Q: How does a small protein grip a site made of exposed strand backbone, hydrophobic side chains and a charged rim? The target is bacterial shikimate kinase, and the binder has 90 residues.

Target: MGTGKSAVGNLLAQRLHREFFDTDTLIEQTAGLTIARIFAEKGESSFRELEKQIIRQVCQKHEVVIATGGGAIVNVDNATCLKESGTVICLTASPETIVQRVQGNEDRPLLQGEEPLTKIRSLLTTRAEAYARADVTIDTSALNPSEVVDMILALVQV

Starting binder: MIVLRHSDAFAILVNLLRRIEAGDEEEDREALLKLMKKMIRKVKDERDRREFERFYERFKKRGNSEEDFRALEEFLRKMKRVFEEEERNQ

The two are predicted to dock like this:
Amino acid sequence: MGTGKSAVGNLLAQRLHREFFDTDTLIEQTAGLTIARIFAEKGESSFRELEKQIIRQVCQKHEVVIATGGGAIVNVDNATCLKESGTVICLTASPETIVQRVQGNEDRPLLQGEEPLTKIRSLLTTRAEAYARADVTIDTSALNPSEVVDMILALVQV
Amino acid sequence: MIVLRHSDAFAILVNLLRRIEAGDEEEDREALLKLMKKMIRKVKDERDRREFERFYERFKKRGNSEEDFRALEEFLRKMKRVFEEEERNQ
Repeated sequence: MGTGKSAVGNLLAQRLHREFFDTDTLIEQTAGLTIARIFAEKGESSFRELEKQIIRQVCQKHEVVIATGGGAIVNVDNATCLKESGTVICLTASPETIVQRVQGNEDRPLLQGEEPLTKIRSLLTTRAEAYARADVTIDTSALNPSEVVDMILALVQV
Repeated sequence: MIVLRHSDAFAILVNLLRRIEAGDEEEDREALLKLMKKMIRKVKDERDRREFERFYERFKKRGNSEEDFRALEEFLRKMKRVFEEEERNQ
């Protein structure tokens, strides 16, 4: 579901010989709960507070690759922290590609009758300004994780 | 979102410059200018920062010639050296 960023981040870190940190994983480890359970039992504001805390911690690290969830950059303080600690690369995809990636990772009965393309377009529209806070954007619509890593390496290696 | 360290920023700037030279300008130029401004803001020495800001404004305004791109590449090397020096002296 959001694993494309983790797959890309992990592969990139291996190729750069750096440690890899996924903030969603660190949030779950700190809470002792999955993100879904955090939302259900403690609410979104509790999740966002943990997310902010974890982002502050990872921003102190050097020579690392950090993957964050898509909502992390919506909070301006998080965006500022990430941009001050390093270069933020936004991985984007067409709404159609996102729908296909989500459907491939979900139980089909949970998707019936909905308009996922419309919901994804609305979400991308709502977050467009936040995503523009990134330093660089890479369109992943036609690319697998290994190809995305190759594109990032081509950008970061002289 | 993937976050990479400061040292990668200069490589990204160089590669964006190379892509702009190859003719894919608008998005690459915008990204280059945005990242340049961010890195210039992080320069601690005020004299160096003012020098870099003056170059940024000149390049933003009219930078699209081969001479401008050569000047930018030299500027990026200088800014990288300043950052490395500031890192050593902290």

A: It must satisfy backbone hydrogen bonds while covering nonpolar surface. Here the binder's first residues form a strand that pairs with target strands, and its first two helices lie alongside. All structures and binding outcomes discussed are computed, and none is measured. Each design is compared with the incumbent, the best so far.

Q: What does Ala31 to Asn do, in the binder's second helix?

A: It is predicted to be strongly advantageous and becomes the incumbent. Alanine only grazes target Asp135, whereas asparagine rests against target Val136 and hydrogen-bonds to the backbone of Thr137. The longer, polar side chain probably anchors this helix.

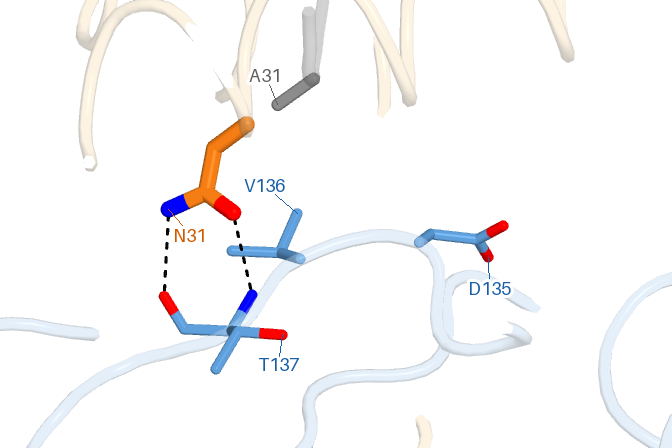
Ala31 to Asn near target Asp135, Val136 and Thr137, with the old side chain gray, the new one orange and target residues blue. Dashes in these pictures mark polar contacts in a single prediction; only those that persist from model to model count as bonds in the text.

Q: And Arg19 to Gly, in the first helix?

A: This design ranks far lower. Arginine merely brushes target Leu155, and glycine makes no lasting contact. So small a loss explains little, but glycine's flexibility may weaken the helix.

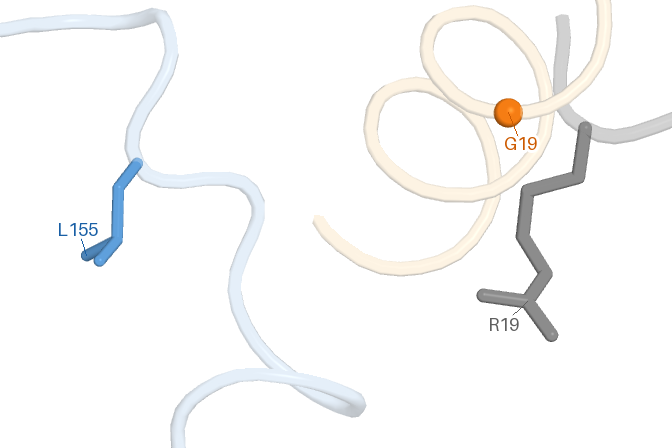
Arg19 to Gly beside target Leu155.

Q: What about Met1 to Ala in the strand, with Arg5 to Gln in the following loop?

A: The pair is predicted to be damaging. Alanine keeps the backbone bond to target Thr68 but gives up methionine's packing against Ile73, Val88, Cys90 and Tyr131. Glutamine trades a salt bridge with target Glu63 for backbone bonds around His62. The vacated hydrophobic patch is a plausible cause, though neither substitution is isolated.

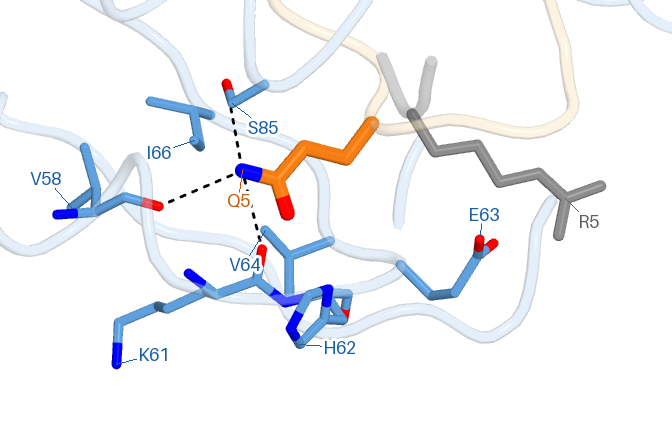
Arg5 to Gln among target Val58, Lys61, His62, Glu63 and Val64.

Q: Suppose Arg5 goes to Leu, and Leu35 to Phe in the second helix?

A: The ranking falls sharply. Leu5 still bonds through its backbone to target Thr87 but cannot form the Glu63 salt bridge. Phe35 lies against target Asp135, as leucine does. The binder's strand also sheds several packing contacts, and the blame cannot be assigned to one substitution.

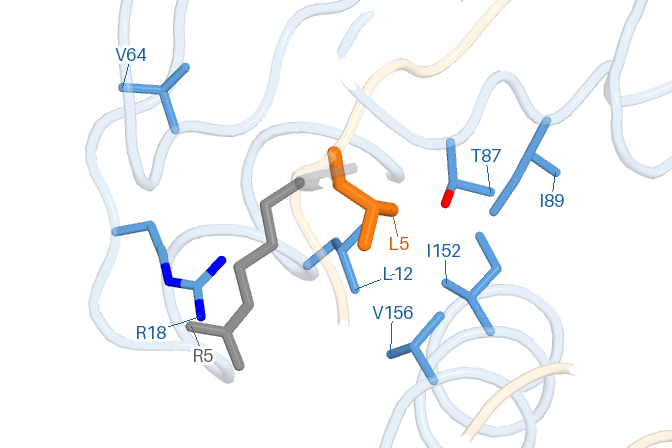
Arg5 to Leu near target Arg18, Val64 and Thr87.

Q: How does Leu4 to Asp fare, in the strand?

A: It is predicted to be severely damaging. Leucine packs against target Val65 and Ile89 and pairs with the Thr87 backbone. Aspartate does neither, and binder Met1 loses its bond to target Thr68 too. A charge in this hydrophobic spot seems to dislodge the strand.

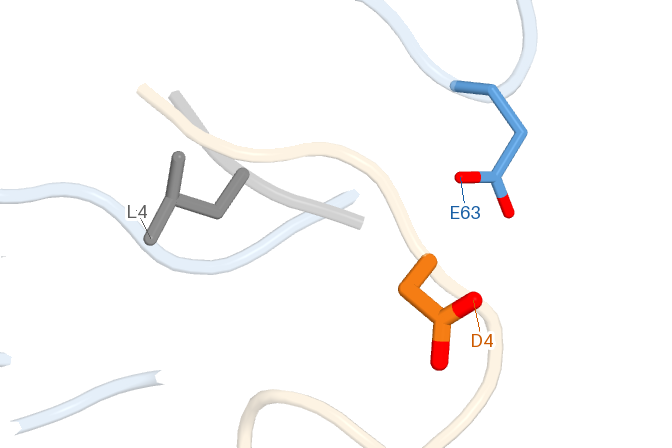
Leu4 to Asp near target Glu63, with the old binder laid onto the new pose.

Q: What of Lys42 to Met in the second helix, with Asn64 to Phe in a loop?

A: Together they rank higher, and both are carried forward. Methionine gives up lysine's hydrogen bond to the target Glu84 backbone, and binder His6 now bonds there instead. Position 64 has no steady target contact either way. The contacts leave the gain largely unexplained.

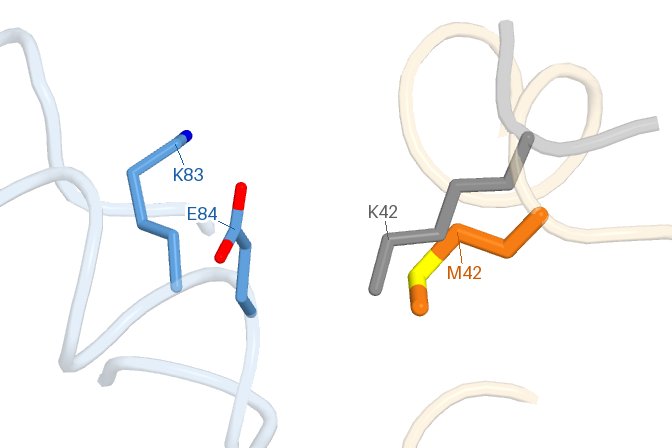
Lys42 to Met beside target Lys83 and Glu84.

Q: And Ile12 to Met, in the first helix?

A: It ranks lower. Methionine keeps isoleucine's contacts with target Leu155 and Val156 and also reaches Ile89 and Val136. The extra reach brings no benefit, perhaps because a flexible chain costs more to hold still than a branched one.

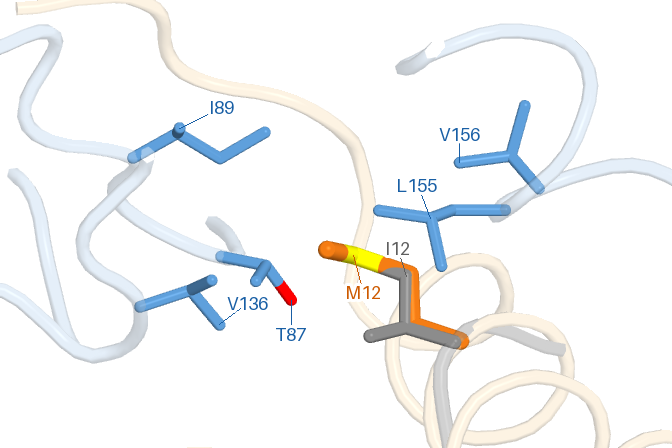
Ile12 to Met among target Ile89, Val136, Leu155 and Val156.

Q: What happens with Arg5 to Tyr, Asn31 to Asp, Lys38 to Arg and Lys80 to Arg?

A: The combination is predicted to be highly damaging. Tyr5 touches target Glu63 without a salt bridge, and Asp31 loses its hold on target Val136 and Thr137. In the second helix, Arg38 preserves the salt bridge to target Asp135 but sits near positive Lys83. In the fourth, Arg80 only skims target Val158. Losing the anchor at 31 may contribute.

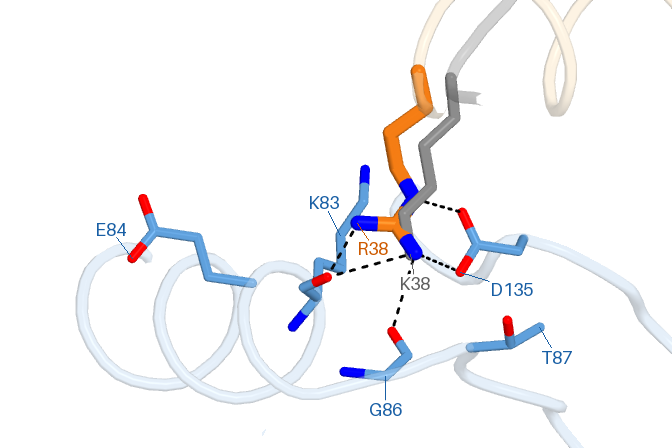
Lys38 to Arg near target Lys83, Gly86 and Asp135.

Q: Take Arg5 to Thr, His6 to Gln, Ala9 to Gly and Lys80 to Phe.

A: This set is predicted to be advantageous and becomes the incumbent. Thr5 loses the salt bridge to target Glu63 but removes a positive charge near Arg18. In the first helix, Gln6 bonds to the target backbone at Lys83, Glu84 and Gly86, and to Thr87, where histidine bonds only to Glu84. Gly9 exchanges packing for a backbone bond to target Thr87, and Phe80 lies on target Val158. The richer hydrogen bonding may help, but credit is shared.

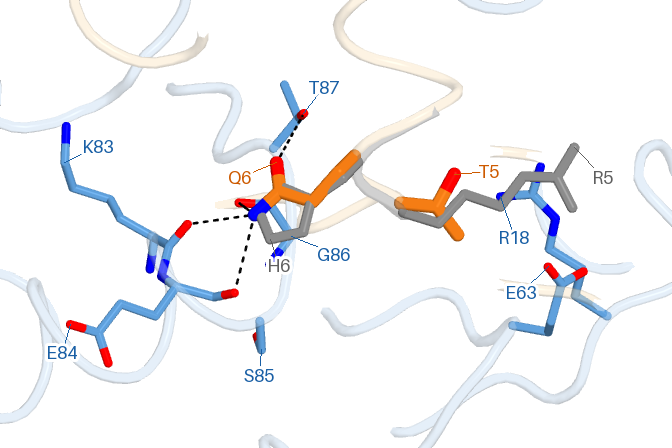
His6 to Gln and Arg5 to Thr near target Arg18, Glu63, Lys83, Glu84, Gly86 and Thr87.

Q: Does Phe80 to Tyr change anything?

A: It is predicted to be tolerated, and the incumbent stays. Both rings pack against target Val158, so the hydroxyl appears to add little.

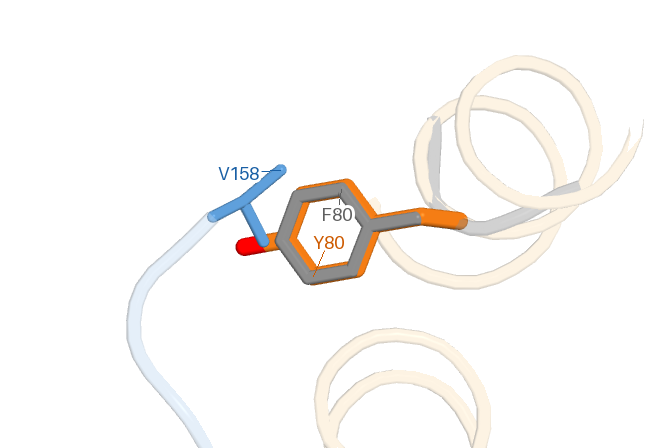
Phe80 to Tyr beside target Val158.

Q: What about Asp8 to Glu, Gly9 to Ala, Asn31 to Glu and Arg81 to Lys?

A: This design ranks lower. Glu8, in the first helix, retains the salt bridge to target Arg18, and Glu31 retains asparagine's contacts. Position 81, in the fourth helix, remains without a steady partner. Ala9 adds packing on target Thr87, while binder Gln6 loses its bonds to Gly86 and Thr87. Crowding there is possible but unproven.

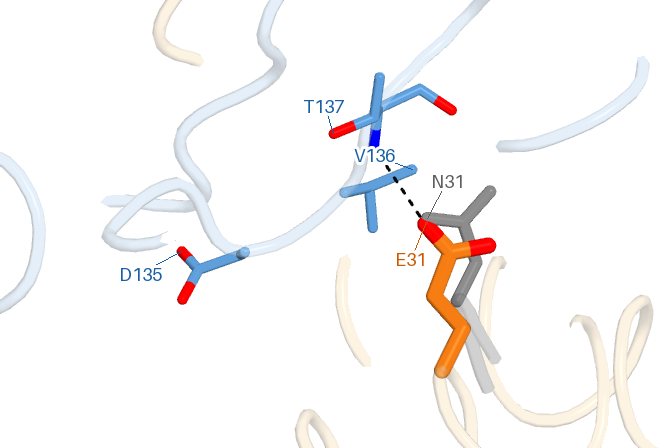
Asn31 to Glu near target Asp135, Val136 and Thr137.

Q: And Asp8 to Asn, Ala11 to Leu, Leu35 to Lys and Glu87 to His?

A: The predicted damage is large. The complex cannot be modelled with confidence, so only the old contacts can be described. Asp8 pairs with target Arg18, Ala11 in the same helix touches Val156, and Leu35 covers Asp135 and Val136. Glu87, in the binder's fourth helix, lies near target Glu63. Lost charge pairing, added bulk or a buried lysine could each matter.

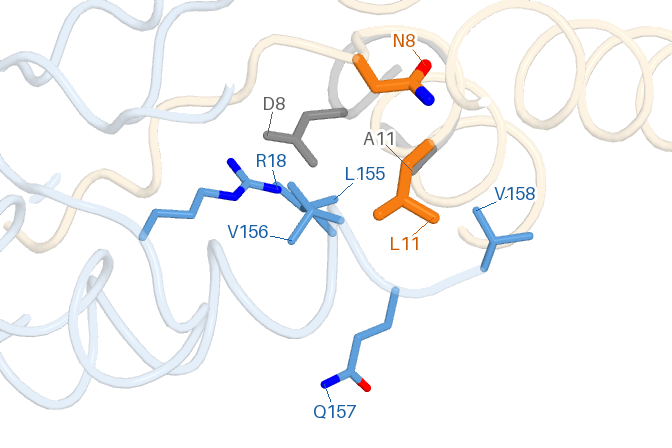
Ala11 to Leu and Asp8 to Asn near target Arg18 and Val156, with the variant laid onto the earlier design's pose.

Q: How do Leu4 to Ile, Ala11 to Ser, Asn15 to Ser and Glu87 to Asp fare?

A: They rank much lower. Ile4 keeps the strand pairing but loses target Leu12 and Val65. In the first helix, Ser11 still touches target Val156, while Ser15 bonds to the Ala154 and Leu155 backbone but no longer to Gln157. Asp87 remains near the like charge of target Glu63. Small losses of fit may be adding up.

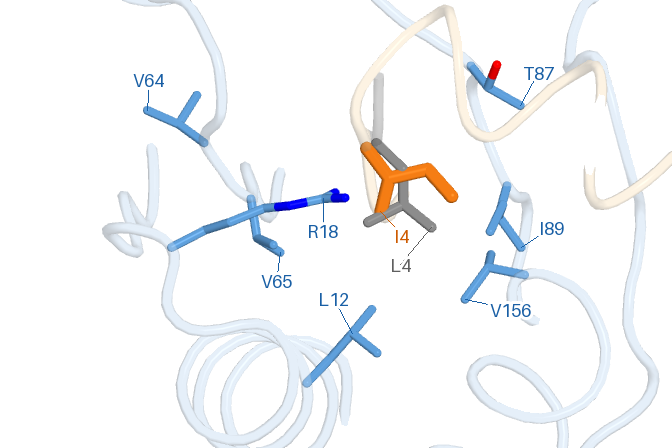
Leu4 to Ile among target Leu12, Val65, Thr87 and Ile89.

Q: What does Thr5 to Ser do?

A: The ranking is essentially unchanged, so threonine stays. Both bond through the backbone to target Thr87, suggesting that the methyl group is dispensable.

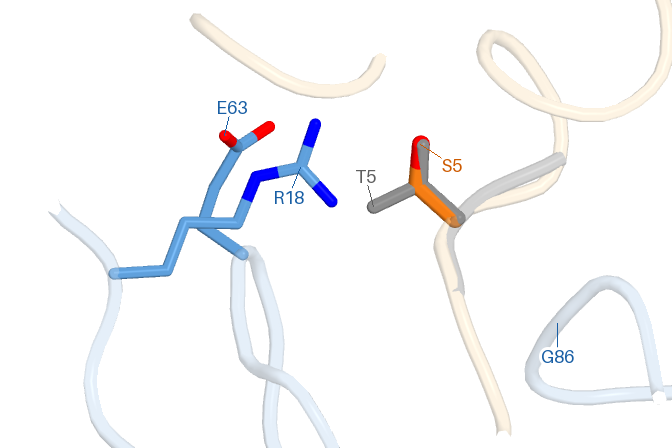
Thr5 to Ser near target Arg18, Glu63 and Gly86.

Q: And Arg19 to Leu?

A: It is predicted to be tolerated, without displacing the incumbent. Leucine, like arginine, scarcely meets target Leu155. Both suit helices, which supports the inference that glycine harms the fold here.

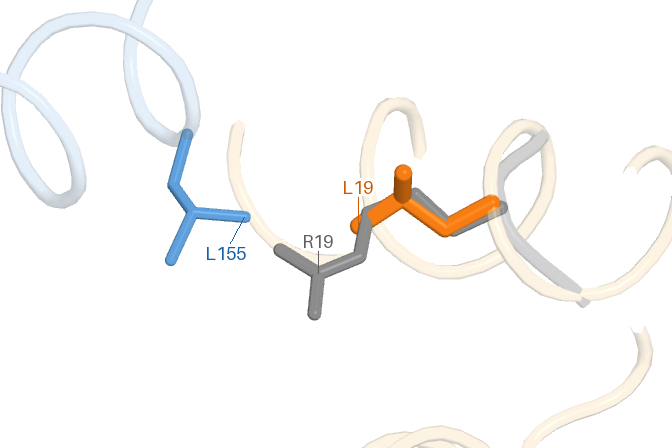
Arg19 to Leu beside target Leu155.

Q: Which design ranks highest overall?

A: The one carrying Thr5, Gln6, Gly9, Asn31, Met42, Phe64 and Phe80. It ranks far above the start, and its interface is modelled with confidence.

Final binder: MIVLTQSDGFAILVNLLRRIEAGDEEEDRENLLKLMKKMIRMVKDERDRREFERFYERFKKRGFSEEDFRALEEFLRKMFRVFEEEERNQ

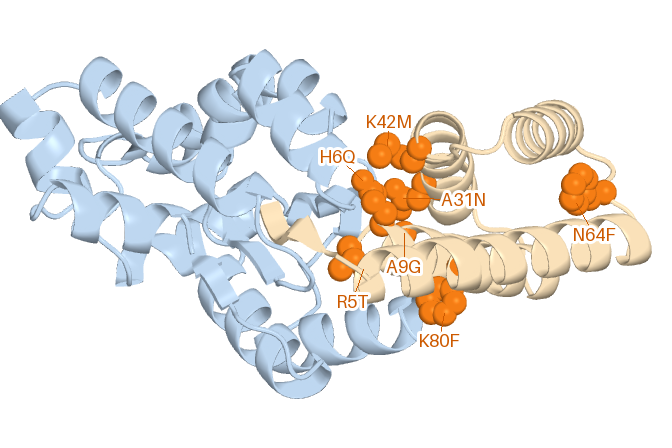
The whole final complex, with the target pale blue, the binder pale orange and side chains that differ from the start as orange spheres.

Q: What does this target want from a binder?

A: The predictions favor a hydrophobic strand at binder positions 1 to 4, paired with the target's backbone, with Met1 reaching Tyr131 and Leu4 covering Val65 and Ile89. Threonine or serine serves at binder position 5, and the best design follows it with Gln6 and Gly9, bonded around target Thr87.

In the binder's helices, they favor Ile12 against target Leu155 and Val156, and Asn31 bonded to the Thr137 backbone. The best design also keeps Asn15 on target backbone, Asp8 paired with target Arg18, and Lys38 with target Asp135. Either phenylalanine or tyrosine at binder position 80 suits target Val158.

The clearest things to avoid are aspartate at binder position 4, glycine at 19 and methionine at 12. Shortening Met1 or making position 31 acidic also looks unfavorable, though that evidence comes only from combined substitutions.